# Side-chain substitutions in a minibinder against XACb0070

The target, XACb0070 ribbon-helix-helix domain-containing protein: MGDATRWTVNVAPETDIEVRTYLAQRGMKKGDLSRFIEESVKWRLLDLTLAEARAGFDDLSVDELDSLIEEAVADARKQ

The starting design, a 68-residue minibinder: SKEIVYALRDFQRSAMPIAAAKDKRVDELEADENTSDDEIFNAKKSYLSTLRAMGSSVESLMAILAAQ

The predicted pose of the binder on its target:
Amino acid sequence: MGDATRWTVNVAPETDIEVRTYLAQRGMKKGDLSRFIEESVKWRLLDLTLAEARAGFDDLSVDELDSLIEEAVADARKQ
Amino acid sequence: SKEIVYALRDFQRSAMPIAAAKDKRVDELEADENTSDDEIFNAKKSYLSTLRAMGSSVESLMAILAAQ
Repeated sequence: MGDATRWTVNVAPETDIEVRTYLAQRGMKKGDLSRFIEESVKWRLLDLTLAEARAGFDDLSVDELDSLIEEAVADARKQ
Repeated sequence: SKEIVYALRDFQRSAMPIAAAKDKRVDELEADENTSDDEIFNAKKSYLSTLRAMGSSVESLMAILAAQ
């Protein structure tokens, strides 16, 4: 149906048991493990990349941008 | 040049407030007990897209300034 990429990963037996027990307690159906993994990875990746993107702008402030604009205006007037 | 000044001003007056609003929107959704996980996920994706576009714009502006 869809084009899916197959992953092969090693997980600790304790993690495997914990995840499968969690899903079984909530009526695990075929495909629930794959769906759980994909959703968990999507969230983790989104949170990490968002934090990295935000950190990239920690050094950019309104005052620094105003200074850059002031410099550009001054350079334009010299021309 | 004059084009560079206008681009910097537009970035400051347009792009930065949009990013700030999306940051605030994510915070508001996370604080509301009735917000679904999907709503928060989509809001964070939208915020990330805005931050990436801002980064590309800054990169482009800095490249133009360096070439002047």

The site was a largely helical stretch of the target, from Lys42 to the end of the chain. The binder's second helix lay along target Trp43, Leu46, Leu50 and Phe57, a hydrophobic surface bordered by the charges of Asp47 and Arg54. Its first helix met the target mainly further along, around Leu65, Ile69 and Val73.

Each mutant was compared with the baseline, meaning the best design up to that point. All structures and outcomes described here were predicted by computation, and none was checked by experiment.

## The surface from target Trp43 to Phe57

Once binder isoleucine 40 was changed to leucine, binding was expected to increase relative to the starting design. Both side chains rested against target Trp43 from the second helix. Leucine branches further from the backbone and generally suits a helix better, which may explain the gain. A distant contact also appeared between binder Lys2 and target Arg77. This mutant became the baseline.

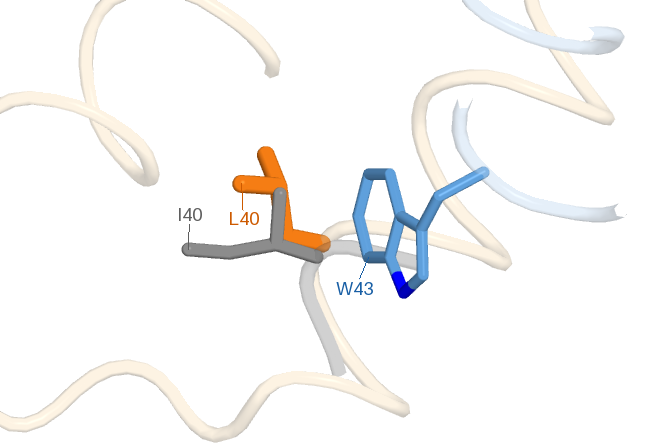
Binder isoleucine 40 to leucine beside target Trp43, with the old side chain in gray, the new one in orange and the target in blue. Only one of the repeated predictions is pictured each time, with dashes for its possible hydrogen bonds; only those that persist from model to model count as bonds in the text.

Following substitution of binder aspartate 23 to tyrosine, the complex was predicted to be far less stable. Asp23, on the first helix, had formed a salt bridge with target Arg54. The mutant could not be placed reliably on the target, but a bulky, neutral ring would presumably have forfeited that charge pairing. Asp23 was retained.

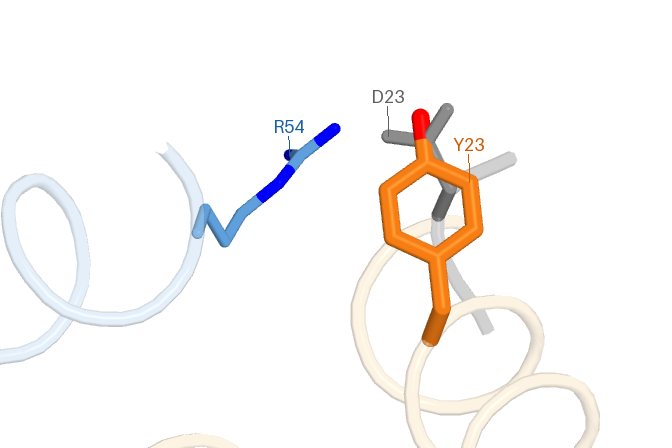
Binder aspartate 23 to tyrosine, with target Arg54.

When binder arginine 52 was changed to leucine, the modelled complex was about as tight as before. Arginine had only grazed target Thr49, and leucine came just within reach of target Ala53. Binder Gln68 lost a hydrogen bond to target Gln79 with little apparent consequence. Position 52 seemed peripheral, and the baseline stood.

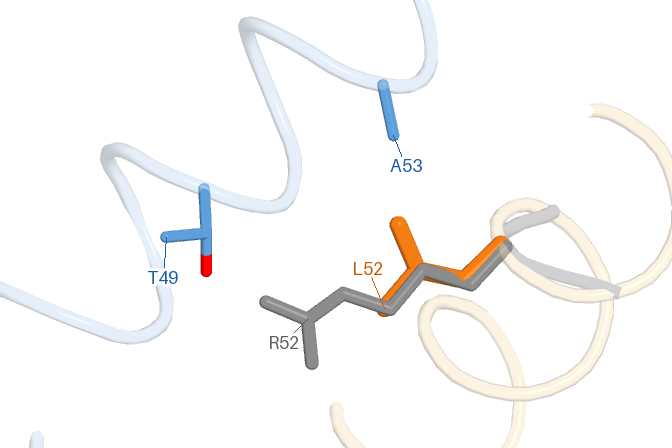
Binder arginine 52 to leucine, with target Thr49 and Ala53.

Changing binder lysine 44 to asparagine appeared to impair predicted binding severely. Lysine had served two purposes on the second helix: its hydrocarbon stem lay against target Leu46 and Leu50, while its charged tip paired with target Asp47. No dependable arrangement emerged for the mutant. Short, neutral asparagine was probably unable to fill either role, and Lys44 stayed.

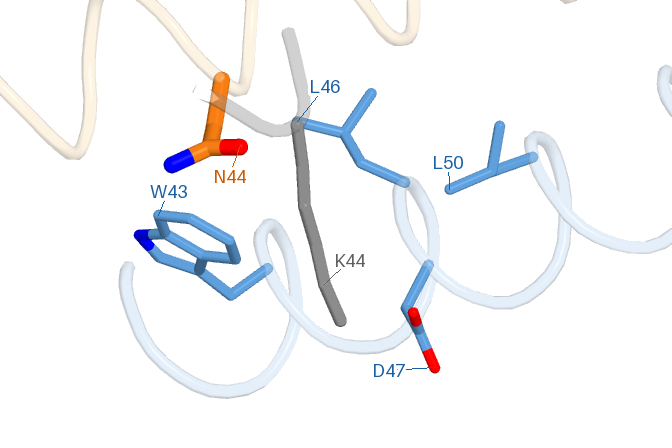
Binder lysine 44 to asparagine, with target Trp43, Leu46, Asp47 and Leu50.

For the binder methionine 54 to isoleucine mutant, computed binding was roughly on par with the baseline. Either side chain leaned on target Phe57, suggesting some tolerance of hydrophobic shape here. Binder Met16 shifted from target Val62 to Phe57, and binder Lys2 left target Arg77. The substitution was not carried forward.

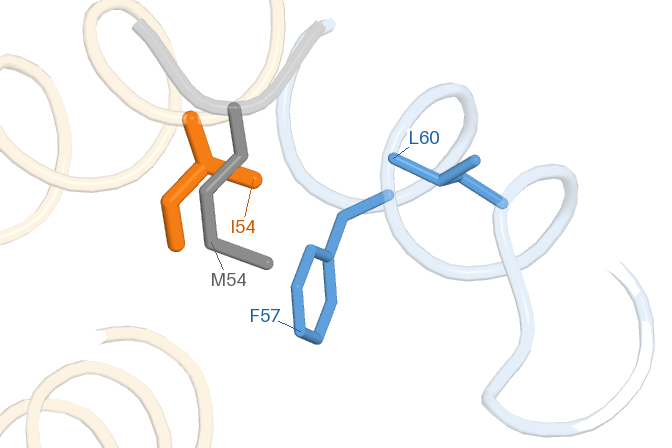
Binder methionine 54 to isoleucine, with target Phe57 and Leu60.

With binder leucine 51 changed to tyrosine, binding was predicted to be much poorer. Leu51 had nestled among target Ala53, Arg54 and Phe57 from the second helix, whereas the mutant's placement was uncertain. A rigid ring may have been too large for this space, and its hydroxyl could have been costly to bury. Leucine was kept.

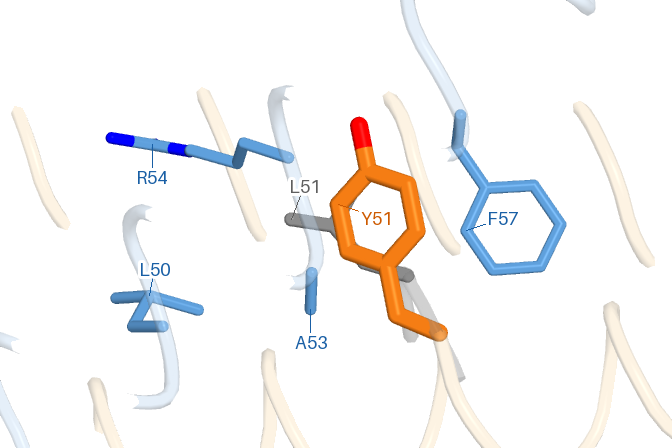
Binder leucine 51 to tyrosine, with target Leu50, Ala53, Arg54 and Phe57.

## The target's last helix and the Trp43 patch

Once binder arginine 9 was changed to alanine, binding was expected to rise above the baseline. Arg9, on the first helix, had contacted target Ile69 but also held its positive charge near target Arg77. Alanine merely brushed target Ile69 and Val73, so relief of repulsion was a plausible explanation.

The surroundings shifted too. Binder Tyr6 and Arg13 gained contacts with target Arg77 and Ile69, respectively, while binder Lys2, Val5 and Met16 lost theirs with target Arg77, Val73 and Val62. Ala9 joined Leu40 in the baseline.

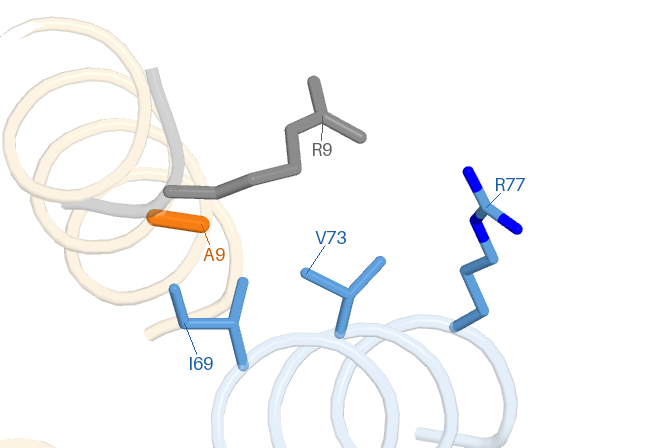
Binder arginine 9 to alanine, with target Ile69, Val73 and Arg77.

Following substitution of binder phenylalanine 41 to arginine, the computed complex was much less stable. The ring had reached from the second helix to cover target Lys42, Trp43 and Leu46. Although the mutant gave no trustworthy bound structure, arginine probably sacrificed this broad nonpolar contact and brought a like charge toward target Lys42. Phe41 remained.

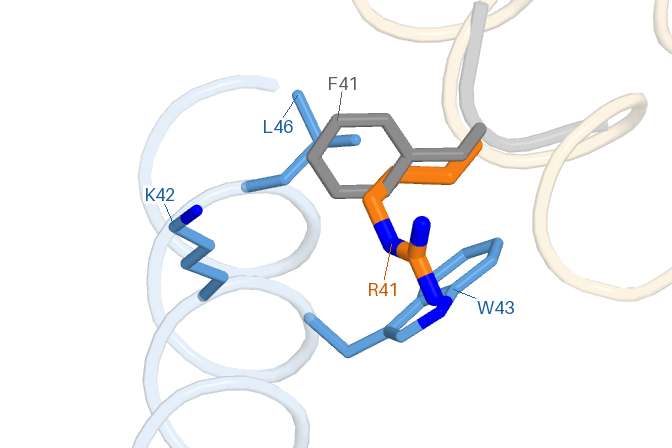
Binder phenylalanine 41 to arginine, overlaid on the earlier design's pose, with target Lys42, Trp43 and Leu46.

When binder leucine 65 was changed to tyrosine, the predicted complex was weaker. Near the end of the second helix, leucine had sat against target Glu71, Ala72 and Asp75. Tyrosine kept both acidic neighbors and hydrogen-bonded to Glu71, but lost Ala72, while binder Val58 parted from target Leu60. The new bond apparently did not repay the lost packing, and Leu65 was retained.

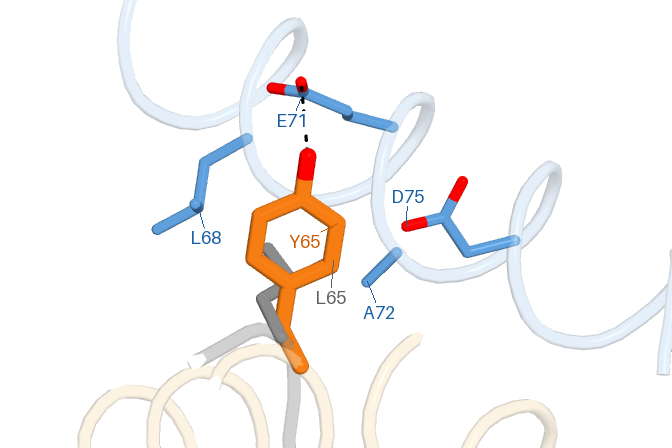
Binder leucine 65 to tyrosine, with target Leu68, Glu71, Ala72 and Asp75.

Changing binder tyrosine 6 to tryptophan appeared to impair binding in the model. Tyrosine, early in the first helix, had spanned target Val73 and Arg77, but tryptophan kept only Val73. Binder Val58 again lost target Leu60. The larger ring seemed to fit this surface less well, so Tyr6 stayed.

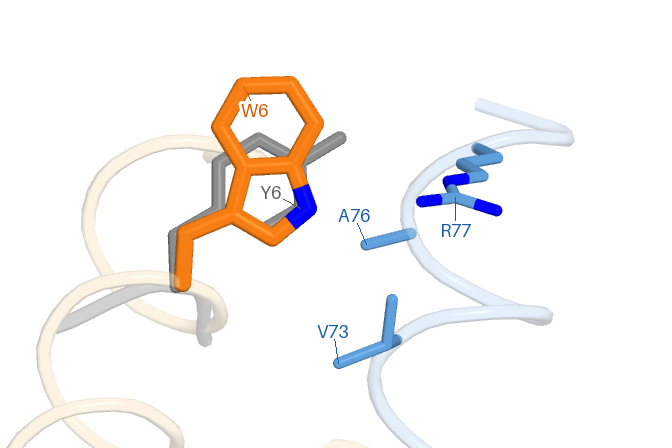
Binder tyrosine 6 to tryptophan, with target Val73, Ala76 and Arg77.

For the binder glutamine 12 to leucine mutant, predicted binding was stronger than that of the baseline. Gln12 had hydrogen-bonded to target Asp66 in the starting design, but by this stage it simply lay against target Ile69. Leucine preserved that contact with a wholly nonpolar side chain, probably a better match for isoleucine.

Binder Val5, Met16 and Leu61 also gained contacts with target Val73, Val62 and Ala72, respectively, although binder Tyr6 lost target Arg77. Leu12 was carried forward with Ala9 and Leu40.

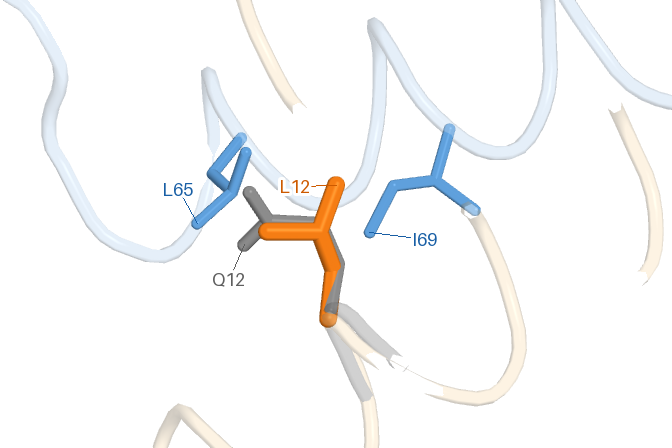
Binder glutamine 12 to leucine, with target Leu65 and Ile69.

## The center and ends of the interface

With binder lysine 44 changed to arginine, binding was expected to be poorer. Arginine preserved the salt bridge to target Asp47 and the contacts with target Leu46 and Leu50, but not the contact lysine made with target Trp43 in this baseline. Binder Tyr6 regained target Arg77. Together with the asparagine mutant, this suggested that shape mattered as well as charge. Lys44 was kept.

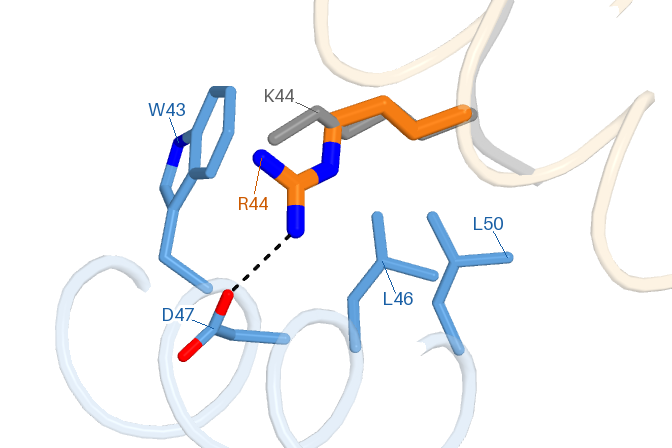
Binder lysine 44 to arginine, with target Trp43, Leu46, Asp47 and Leu50.

Once binder lysine 2 was changed to proline, binding was expected to stay about level with the baseline. Lysine had rested on target Ala76, which proline scarcely reached, while binder Tyr6 picked up target Ala76 and Arg77. Proline is often tolerated in a helix's first turn, perhaps explaining the lack of a penalty. The baseline was unchanged.

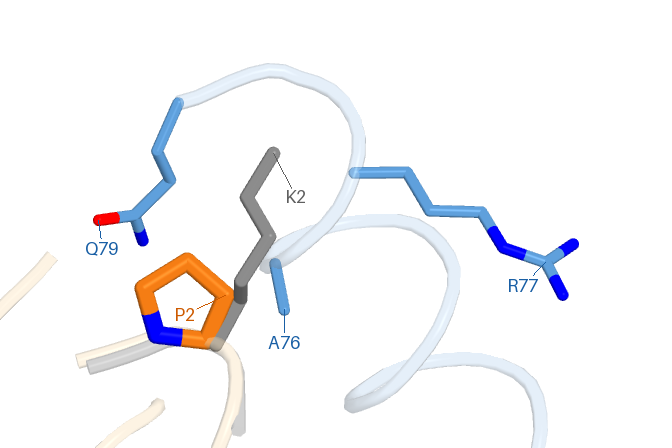
Binder lysine 2 to proline, with target Ala76, Arg77 and Gln79.

Following substitution of binder leucine 51 to phenylalanine, the modelled complex was far less stable. The ring still met target Ala53 and Phe57 but lost Arg54, and binder Val58 separated from target Leu60. Because phenylalanine lacks tyrosine's hydroxyl, aromatic bulk or shape was the likelier problem in both mutants. Leu51 remained.

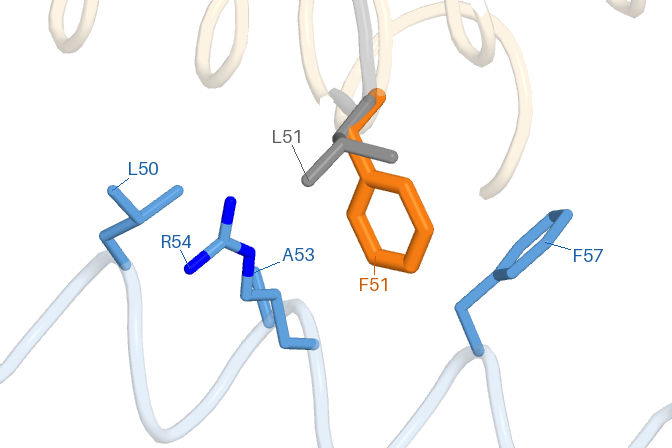
Binder leucine 51 to phenylalanine, with target Leu50, Ala53, Arg54 and Phe57.

When binder phenylalanine 41 was changed to valine, the complex was predicted to be weaker. Valine reached target Trp43 but no longer Lys42 or Leu46. New contacts from binder Tyr6 to target Arg77 and binder Asp37 to target Trp43 did not compensate, nor did a hydrogen bond from binder Tyr47 to target Arg54. A small hydrophobic group seemed less disruptive than arginine, yet insufficient to cover the patch. Phe41 was retained.

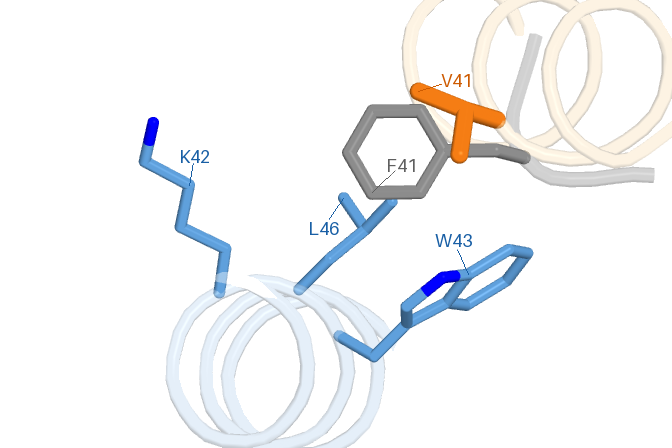
Binder phenylalanine 41 to valine, with target Lys42, Trp43 and Leu46.

Changing binder lysine 2 to glutamine appeared to have essentially no effect on computed binding. Glutamine maintained the contact with target Ala76 and added hydrogen bonds to the target backbone at Ala76 and Gln79. Such bonds near chain ends compete with water and may have offered little net benefit. The substitution was not adopted.

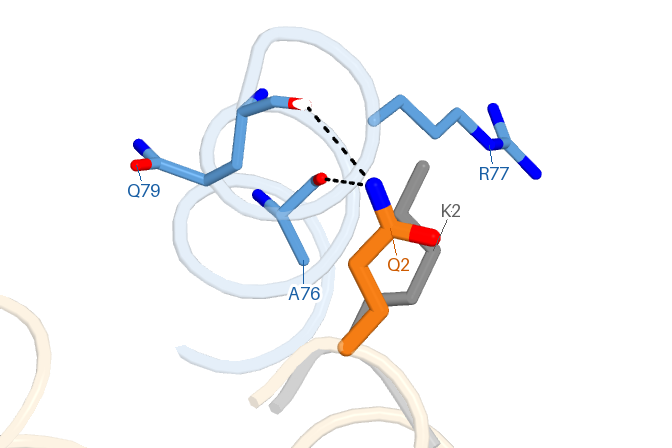
Binder lysine 2 to glutamine, with target Ala76, Arg77 and Gln79.

## The interface as a whole

The best design combined arginine 9 to alanine, glutamine 12 to leucine and isoleucine 40 to leucine. It was predicted to bind far better than the starting design, and its interface was modelled with confidence.

Its sequence was: SKEIVYALADFLRSAMPIAAAKDKRVDELEADENTSDDELFNAKKSYLSTLRAMGSSVESLMAILAAQ

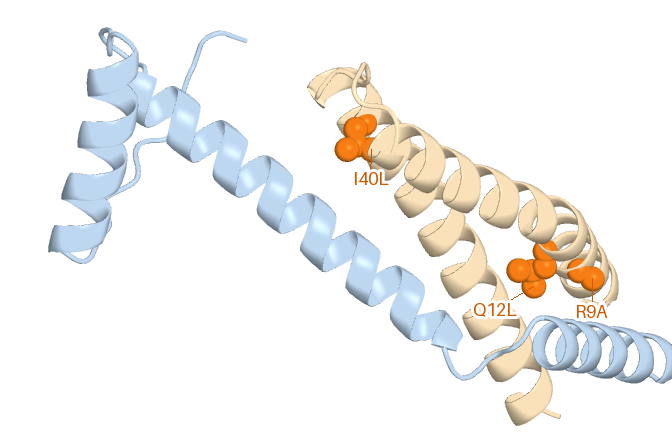
The final complex, with the target in pale blue, the binder in pale orange and the side chains that differ from the start as orange spheres.

The predictions favored a binder anchored by an aromatic ring at position 41, lysine at 44, leucine at 51 and aspartate at 23. Together these covered hydrophobic surface from target Trp43 to Phe57 and paired with target Asp47 and Arg54. They also favored leucine at binder positions 40 and 12, against target Trp43 and Ile69, and small, neutral alanine at 9, near target Arg77. Binder positions 2, 52 and 54 tolerated the alternatives tried.

The predictions argued against removing the charge at binder position 23 or 44, exchanging Lys44 for arginine, or placing a ring at 51, a small or positive side chain at 41, or arginine at 9. Larger replacements for binder Tyr6 and Leu65 were also disfavored. Across the site, well-fitted nonpolar side chains and complementary charges seemed to count for more than added bulk or extra hydrogen bonds at the edges.